How does an antibody grip a surface where greasy side chains sit among charges? The site on this target, a DUF2716 domain-containing protein from Streptomycetaceae, mixes methionine, tryptophan and proline with arginine and glutamate, so a binder must cover nonpolar patches while leaving polar groups with partners. All structures and outcomes here are computed predictions, not measurements.

Target: MGEPRRPEESPLFAPFAELVRVAHAEPLLRQLYPWTGMWELHFSRCTEIRHTWDIPYIGTLGDGRYCVEGPCRTSPRIAETDNAQAAVTIVIDHLPPHCGPAFIGNAEELAAYERAQDSR

Starting antibody Fv: VH: QVQLVQSGAEVKKPGSSVKVSCKASGYTFSYHDISWVRQAPGQGLEWMGRIIFRQDPANYAQKFQGRVTITADKSTSTAYMELSSLRSEDTAVYYCAREPMYDEDGDYDEYWGQGTTVTVSS VL: QSVLTQPPSASGTPGQRVTISCSGSSSNFESGYLNWYQQLPGTAPKLLIYDIIMRARGVPDRFSGSKSGTSASLAISGLQSEDEADYYCAALDRSIKSWVFGGGIKLTVL

Predicted structure:
């Protein structure tokens, strides 16, 4: 009978693990709520669903290459890079103004909070 | 045991809509995304879209953008696919599939519903 | 948008090794999300291979996947009569935000 499959056996693991490591080294990204799926790395400005979709995300392309997409699914691809650091730098350059620690709540609650702050 | 049970066969007229349900059990519903795939008689598989439980809205194939709506009800662990403006070419078997992810037991598998036949005829 | 290309049929005899092919564009294959499915008549597809080479739960090691450029292959060694089925490749094309399938290939076991 086959042994359980480990993620590290996937050819997609190493480039994604490198991406996560590089992103974790960035203080501006560590303060955000990360989530993953389909070997994509996403960042939300809030902790609860529905998450924000105003930050580009990074997908793997194989052979150590990456694509920077978004922020919306319908947006054109921003870039293709040959290393994780270049991709992470592009995401940092596209962070919203005054991007702070992830808000405890969902995107609707964050929007209400931000409107209240702007009214002061 | 993961199980996806779909609603029964539908016969529809051109121009109408169909909504197929997919009731999930045997796992935590919000941990796995649901995809929808169709197969016309004698034809191959065609991906329609998916719901991503971490975000809204769903992700749709370009061909179906504007005609398909994929939703979910977490309280009933049920996903839905609605296809509008039906044509005879939409006659197919429609499947829901739970997208896999690595779990603590290493059980990387993809579970499919039994399929729902939708026939579009006048 | 791109549909992956598979030959319509293939055949082999029990014990033989057969290779089932799949081709597409560079954008179809760039993500590395490449799956193979087996479909028996009247049933839903079953995942065999994901991430190019990874066998799904319960899939015997006589099934193997590979990719070179814009061509992917599923190899079946020690061919058995129960391997007679339709086989589909699928890939995630990030540029169009969609999974794309091959047209399927009917494998006949003599």
């Amino acid at each position: 009978m086959g042994e359980p499959r480990r993620p590290e056996e996937s050819p997609l693991f190493a480039p994604f693990a490198e991406l996560v490591r590089v992103a974790h080294a960035e203080p501006l990204l560590r303060q955000l709520y990360p989530w993953t799926g389909m070997w994509e790395l996403h960042f939300s400005r809030c902790t609860e669903i529905r998450h924000t979709w105003d930050i580009p995300y990074i997908g793997t392309l194989g052979d150590g290459r990456y694509c920077v997409e978004g922020p919306c699914r319908t947006s054109p691809r921003i870039a293709e890079t040959d290393n994780a650091q270049a991709a992470v730098t592009i995401v940092i350059d596209h962070l919203p103004p005054h991007c702070g620690p992830a808000f405890i709540g969902n995107a609707e609650e964050l929007a209400a909070y931000e409107r209240a702050q702007d009214s002061r | 045991q993961v199980q996806l049970v779909q609603s029964g066969a539908e016969v529809k007229k051109p121009g109408s809509s169909v909504k197929v349900s997919c009731k999930a059990s045997g796992y935590t519903f919000s941990y796995h995304d649901i995809s929808w795939v169709r197969q016309a008689p004698g034809q191959g598989l065609e991906w329609m879209g998916r719901i991503i439980f971490r975000q809204d809205p769903a992700n749709y194939a370009q061909k179906f953008q504007g005609r398909v709506t994929i939703t979910a009800d977490k309280s009933t662990s049920t996903a839905y696919m609605e296809l509008s403006s039906l044509r005879s070419e939409d006659t197919a078997v429609y499947y829901c599939a739970r997208e896999p992810m690595y779990d603590e037991d290493g059980d990387y598998d993809e579970y499919w519903g039994q399929g729902t036949t939708v026939t579009v005829s006048s | 948008q791109s549909v992956l290309t598979q030959p319509p049929s293939a055949s082999g005899t029990p014990g033989q090794r057969v290779t089932i092919s799949c081709s597409g564009s560079s954008s179809n294959f760039e993500s590395g999300y490449l799956n193979w499915y087996q479909q028996l008549p009247g049933t839903a597809p079953k995942l065999l291979i994901y991430d190019i080479i990874m066998r799904a739960r319960g899939v015997p090691d006589r099934f193997s996947g590979s990719k070179s450029g814009t061509s992917a292959s599923l190899a079946i060694s020690g061919l058995q009569s129960e391997d007679e089925a339709d086989y589909y490749c699928a890939a995630l094309d990030r540029s169009i935000k969609s999974w794309v399938f091959g047209g399927g290939i009917k494998l006949t076991v003599l």

Binder residues are marked HC (heavy chain) or LC (light chain), and unmarked residues are the target's. Numbering runs sequentially along each chain. Each candidate adds one mutation to the working design, the best so far, and is compared with it.

Q: HC Tyr102, in CDR-H3, rests against the target's Pro7. Does mutating it to Trp weaken binding?

A: No, predicted binding looks unaffected. The larger ring reaches Arg5 and Arg6 as well as Pro7, but the wider contact brings no clear advantage, and the tyrosine stays.

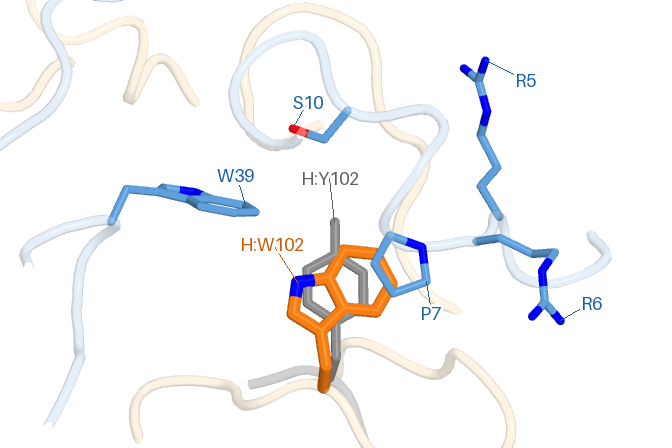
HC Tyr102 (gray) to Trp (orange), with target Arg5, Arg6, Pro7, Ser10 and Trp39 in blue. Here and below, any dashes link polar atoms that lie close in one sampled model; the text follows the consensus of the predictions, so the two can differ.

Q: LC Leu92, in CDR-L3, lies against Met38. Would you rate its mutation to Tyr as positive, negative or null for affinity?

A: Positive, by prediction, and this becomes the working design. The tyrosine still contacts Met38, while HC Arg50 leaves it. HC Arg54 gains a backbone hydrogen bond with His51, HC Gln55 meets Trp35, and HC Pro57 meets Trp53. Aromatic rings pair well with methionine, and this one may also seat CDR-H2 better.

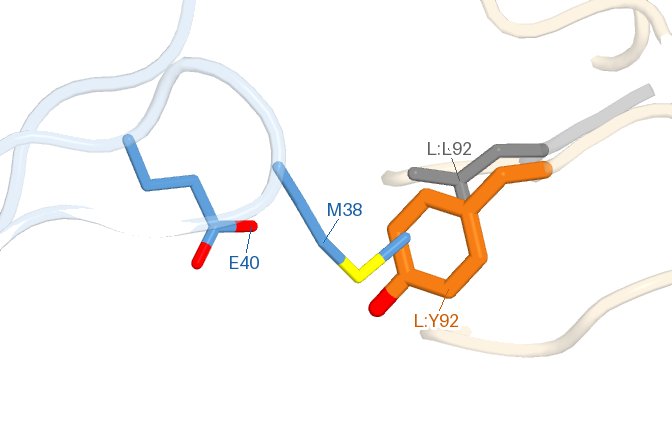
LC Leu92 to Tyr, with target Met38 and Glu40.

Q: LC Ile53, in CDR-L2, touches Pro11. Does mutating it to Val cost us anything in binding?

A: No cost is predicted. Valine keeps the Pro11 contact, so the extra carbon seems dispensable. Without a gain, the working design stays as it is.

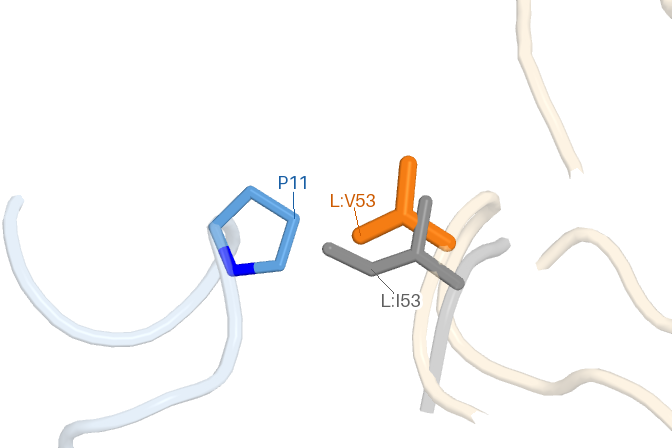
LC Ile53 to Val, with target Pro11.

Q: HC Tyr102 now contacts Arg6, Pro7 and Trp39. How does mutating it to Val affect recognition of the target?

A: Modelled recognition suffers, and the mutation is dropped. Valine holds no steady contact, and HC Pro57 loses Trp53. A short, branched side chain probably cannot span the gap.

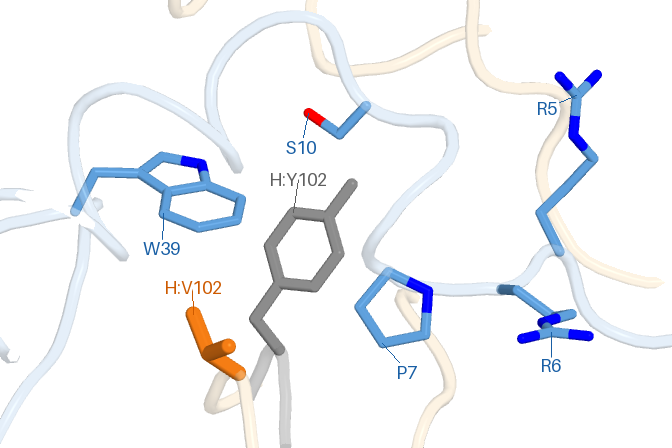
HC Tyr102 to Val, with target Arg5, Arg6, Pro7, Ser10 and Trp39.

Q: LC Ser95, in CDR-L3, only grazes Arg77. What is the net effect of mutating it to Pro?

A: No net effect on binding is expected, so serine stays. Proline grazes Arg77 too, which suggests that the hydroxyl contributes little.

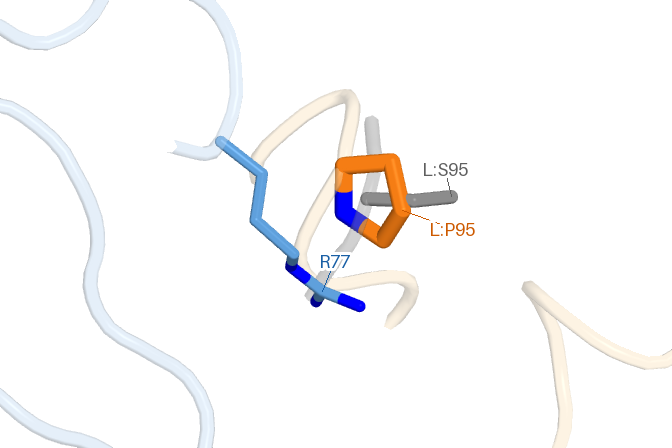
LC Ser95 to Pro, with target Arg77.

Q: HC Tyr108, in CDR-H3, has no steady contact with the target. Is binding gained or reduced when it becomes Val?

A: Reduced, in the prediction, so tyrosine stays. Valine makes no steady contact either, while HC Asn59 loses Arg73 and LC Tyr33 loses Leu12. Direct contacts do not explain this result, though the ring may support the loop's shape.

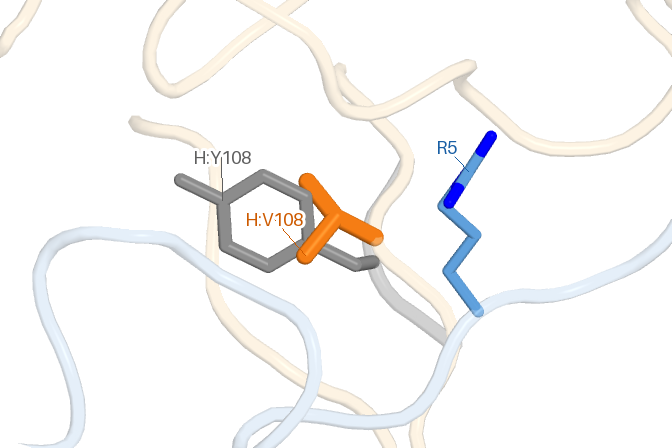
HC Tyr108 to Val, with target Arg5.

Q: HC Gly106, in CDR-H3, just brushes Arg5. Does mutating it to Ser weaken binding?

A: No, computed binding looks unaffected. Serine finds no lasting partner on the target and is not carried forward.

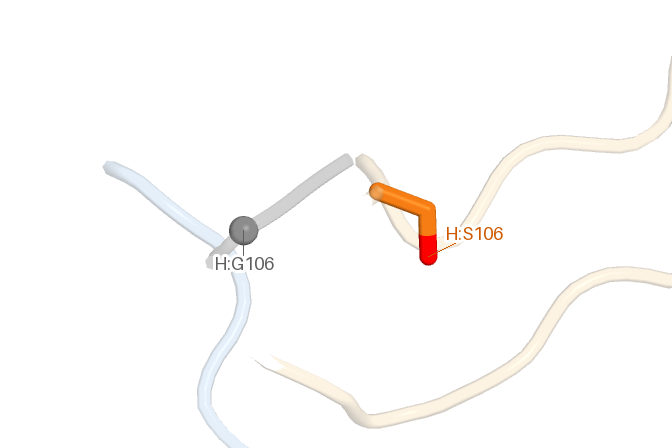
HC Gly106 to Ser, with the old binder laid onto the new pose and no target residue close enough to draw.

Q: HC Pro57, in CDR-H2, sits against Trp53. Is its mutation to Ala positive, negative or null for affinity?

A: Positive, the prediction says, and alanine joins the working design. It has no steady contact here. LC Asp51 gains contact with Trp39, while LC Tyr33 loses Leu12 and its hydrogen bond to the Trp39 backbone. These shifts do not clearly explain the gain, but removing proline may let the loop relax.

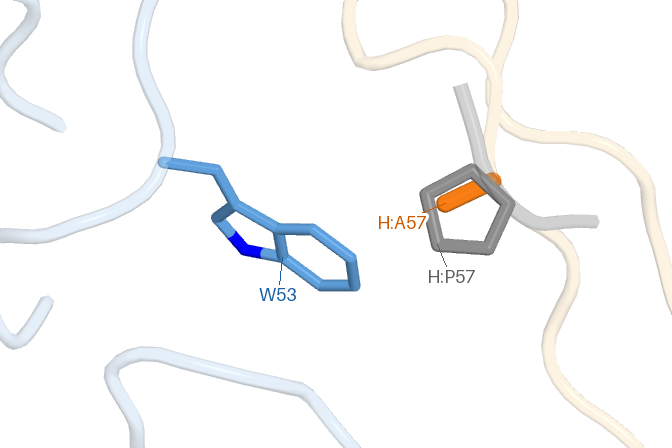
HC Pro57 to Ala, with target Trp53.

Q: LC Tyr92 lies against Met38. Does mutating it back to Leu cost us anything?

A: Yes, a great deal of predicted binding is lost, and tyrosine stays. Leucine still touches Met38, but HC Arg54 and LC Arg94 lose their hydrogen bonds to the backbones of His51 and Trp39, respectively, and HC Asn59 leaves Arg73. The His51 bond arrives and departs with the tyrosine, suggesting that this ring helps position the wider interface.

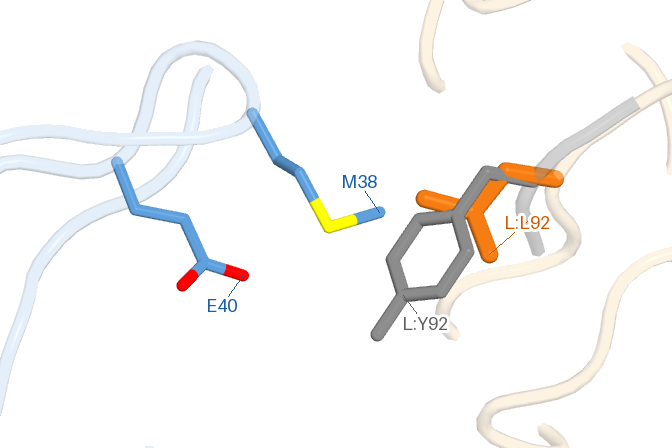
LC Tyr92 to Leu, with target Met38 and Glu40.

Q: LC Ser31, in CDR-L1, lightly touches Leu12, Thr60 and Leu61. Can you help me understand what mutating it to Thr does to recognition?

A: Recognition is predicted to suffer, so serine stays. Threonine makes the same faint contacts, but LC Arg94 loses its hydrogen bond to the Trp39 backbone. The added methyl group may nudge the neighbouring loops.

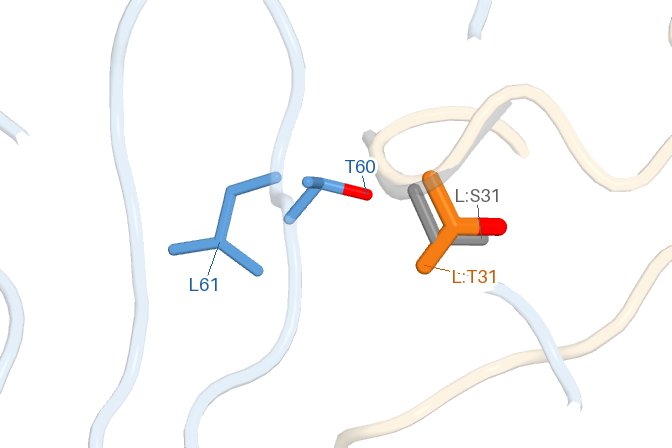
LC Ser31 to Thr, with target Thr60 and Leu61.

Q: LC Tyr33, in CDR-L1, presses against Met38 and Trp39. What is the net effect of mutating it to Ile?

A: A net gain in predicted binding, and the mutation is kept. Isoleucine holds both contacts, and HC Met101 and HC Tyr102 gain backbone hydrogen bonds with Met38, although CDR-L2 gives up some contact with Pro11 and Leu12. The smaller side chain may leave room for CDR-H3 to approach.

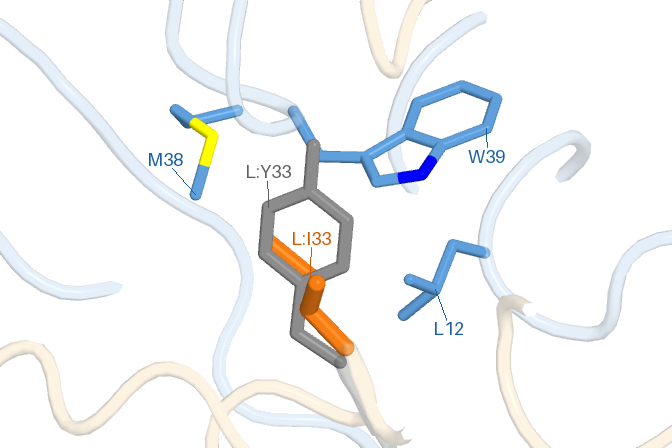
LC Tyr33 to Ile, with target Leu12, Met38 and Trp39.

Q: HC Tyr102 now lies against Met38 and forms backbone hydrogen bonds with Met38 and Trp39. Does mutating it to Met weaken binding?

A: No, modelled binding looks unaffected, and tyrosine stays. Methionine keeps those bonds and touches both residues. A long, flexible side chain can apparently stand in for the ring.

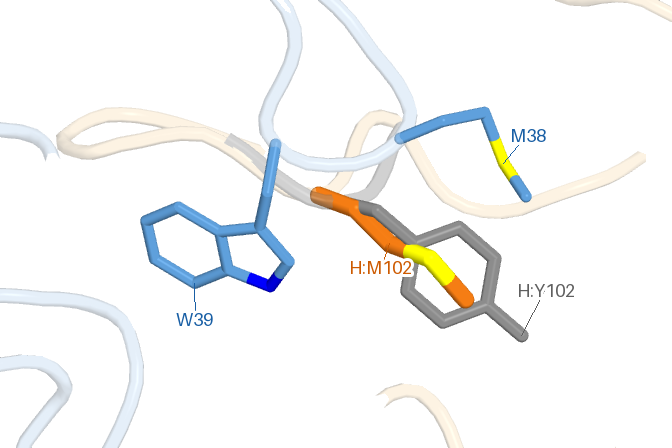
HC Tyr102 to Met, with target Met38 and Trp39.

Q: LC Ile52, in CDR-L2, scarcely reaches Pro11. Would you rate its mutation to Tyr as positive, negative or null?

A: Null for predicted affinity, so it is not kept. Tyrosine settles against Pro11, and contacts with Pro4, Pro7 and Leu12 appear elsewhere. Covering more of this stretch seems to add little.

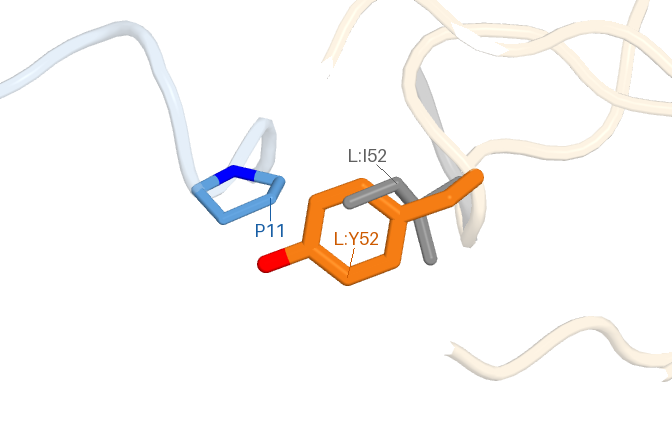
LC Ile52 to Tyr, with target Pro11.

Q: LC Ser95 still skims Arg77. Does mutating it to Phe cost us anything?

A: No, binding is expected to hold, and serine remains. Even a large ring makes only glancing contact with Arg77, as befits a position on the rim.

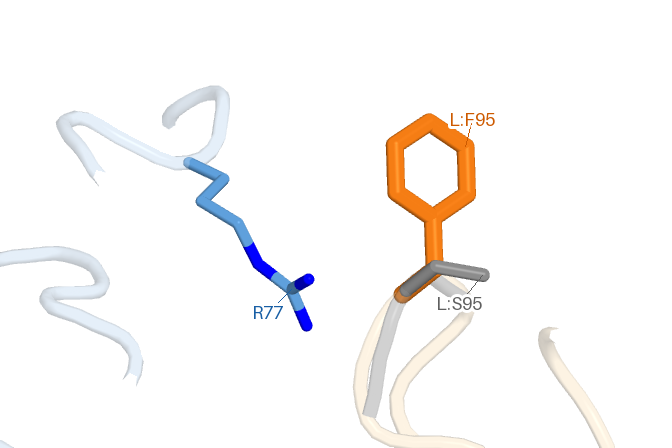
LC Ser95 to Phe, with target Arg77.

Q: HC Tyr102 pairs its backbone with those of Met38 and Trp39. What does mutating it to Phe do to recognition?

A: Computed recognition looks essentially the same, and tyrosine stays. Phenylalanine rests on Pro7 instead, and the backbone bonds from this position and HC Met101 disappear. New contacts elsewhere, with Pro4, Ile49 and Arg73, may compensate.

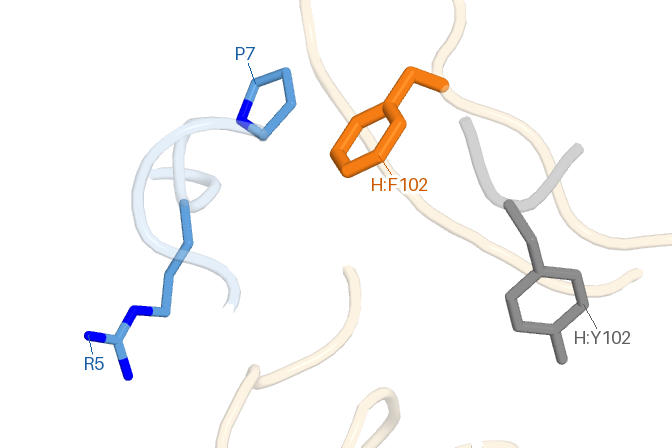
HC Tyr102 to Phe, with target Arg5 and Pro7 and the old binder laid onto the new pose.

Q: HC Asp103, in CDR-H3, touches and hydrogen bonds to Thr36. What is the net effect of mutating it to Ser?

A: No net effect is predicted, so aspartate stays. Serine has no steady contact, and the loop's backbone bonds with Met38 are lost, while HC Tyr102 shifts to Pro7 and Trp39. CDR-H3 seems to have more than one comparable arrangement.

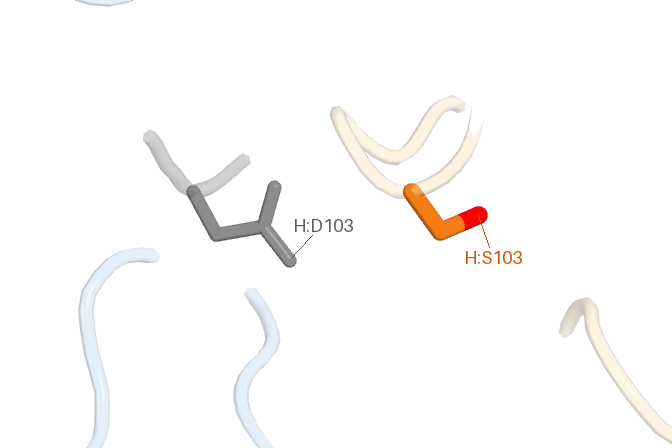
HC Asp103 to Ser, with the old binder laid onto the new pose and no target residue close enough to draw.

Q: HC Met101, in CDR-H3, makes a backbone hydrogen bond with Met38. Is binding gained or reduced when it becomes Ile?

A: Neither, by prediction, and methionine stays. Isoleucine loses that bond and only brushes Thr36 and Gly37, but HC Tyr102 gains contact with Trp39, perhaps offsetting the loss.

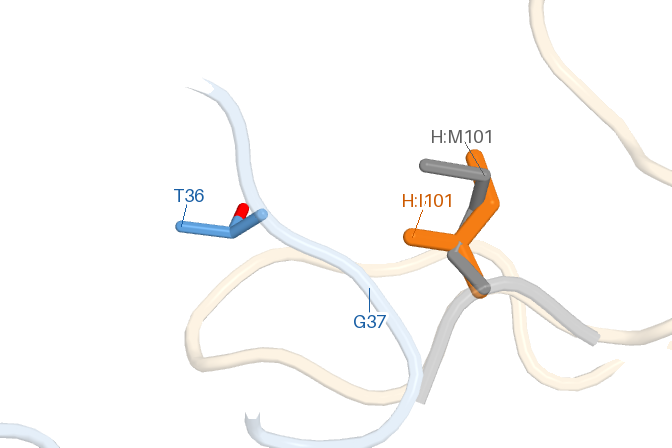
HC Met101 to Ile, with target Thr36 and Gly37.

The best design of the series carries LC Leu92 to Tyr, HC Pro57 to Ala and LC Tyr33 to Ile. It is predicted to bind far better than the start, with a confidently modelled interface.

Final design: VH: QVQLVQSGAEVKKPGSSVKVSCKASGYTFSYHDISWVRQAPGQGLEWMGRIIFRQDAANYAQKFQGRVTITADKSTSTAYMELSSLRSEDTAVYYCAREPMYDEDGDYDEYWGQGTTVTVSS VL: QSVLTQPPSASGTPGQRVTISCSGSSSNFESGILNWYQQLPGTAPKLLIYDIIMRARGVPDRFSGSKSGTSASLAISGLQSEDEADYYCAAYDRSIKSWVFGGGIKLTVL

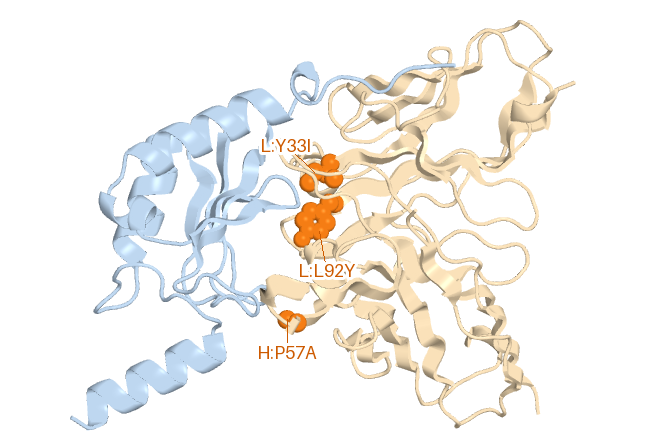
The final complex, with the target in pale blue, the binder in pale orange and side chains that differ from the start as orange spheres.

The predictions favor a binder centred on the target's Met38 and Trp39. They prefer aromatic tyrosine to leucine at LC 92, and compact, nonpolar isoleucine to tyrosine at LC 33. LC Trp99 also covers Met38, while LC Arg94 bonds to the target backbone and pairs with Glu40. Further salt bridges join LC Glu30 to Arg77 and LC Lys97 to Glu69, though no mutation tests these residues. CDR-H2 covers Trp35, His51 and Trp53, and fares better with alanine than proline at HC 57.

HC 102 appears to need reach, with Tyr, Trp, Phe and Met all serving. The predictions argue against valine there or at HC 108, and against threonine in place of the small LC Ser31. Extra bulk at LC 52 or LC 95 is tolerated, but brings no expected gain in binding.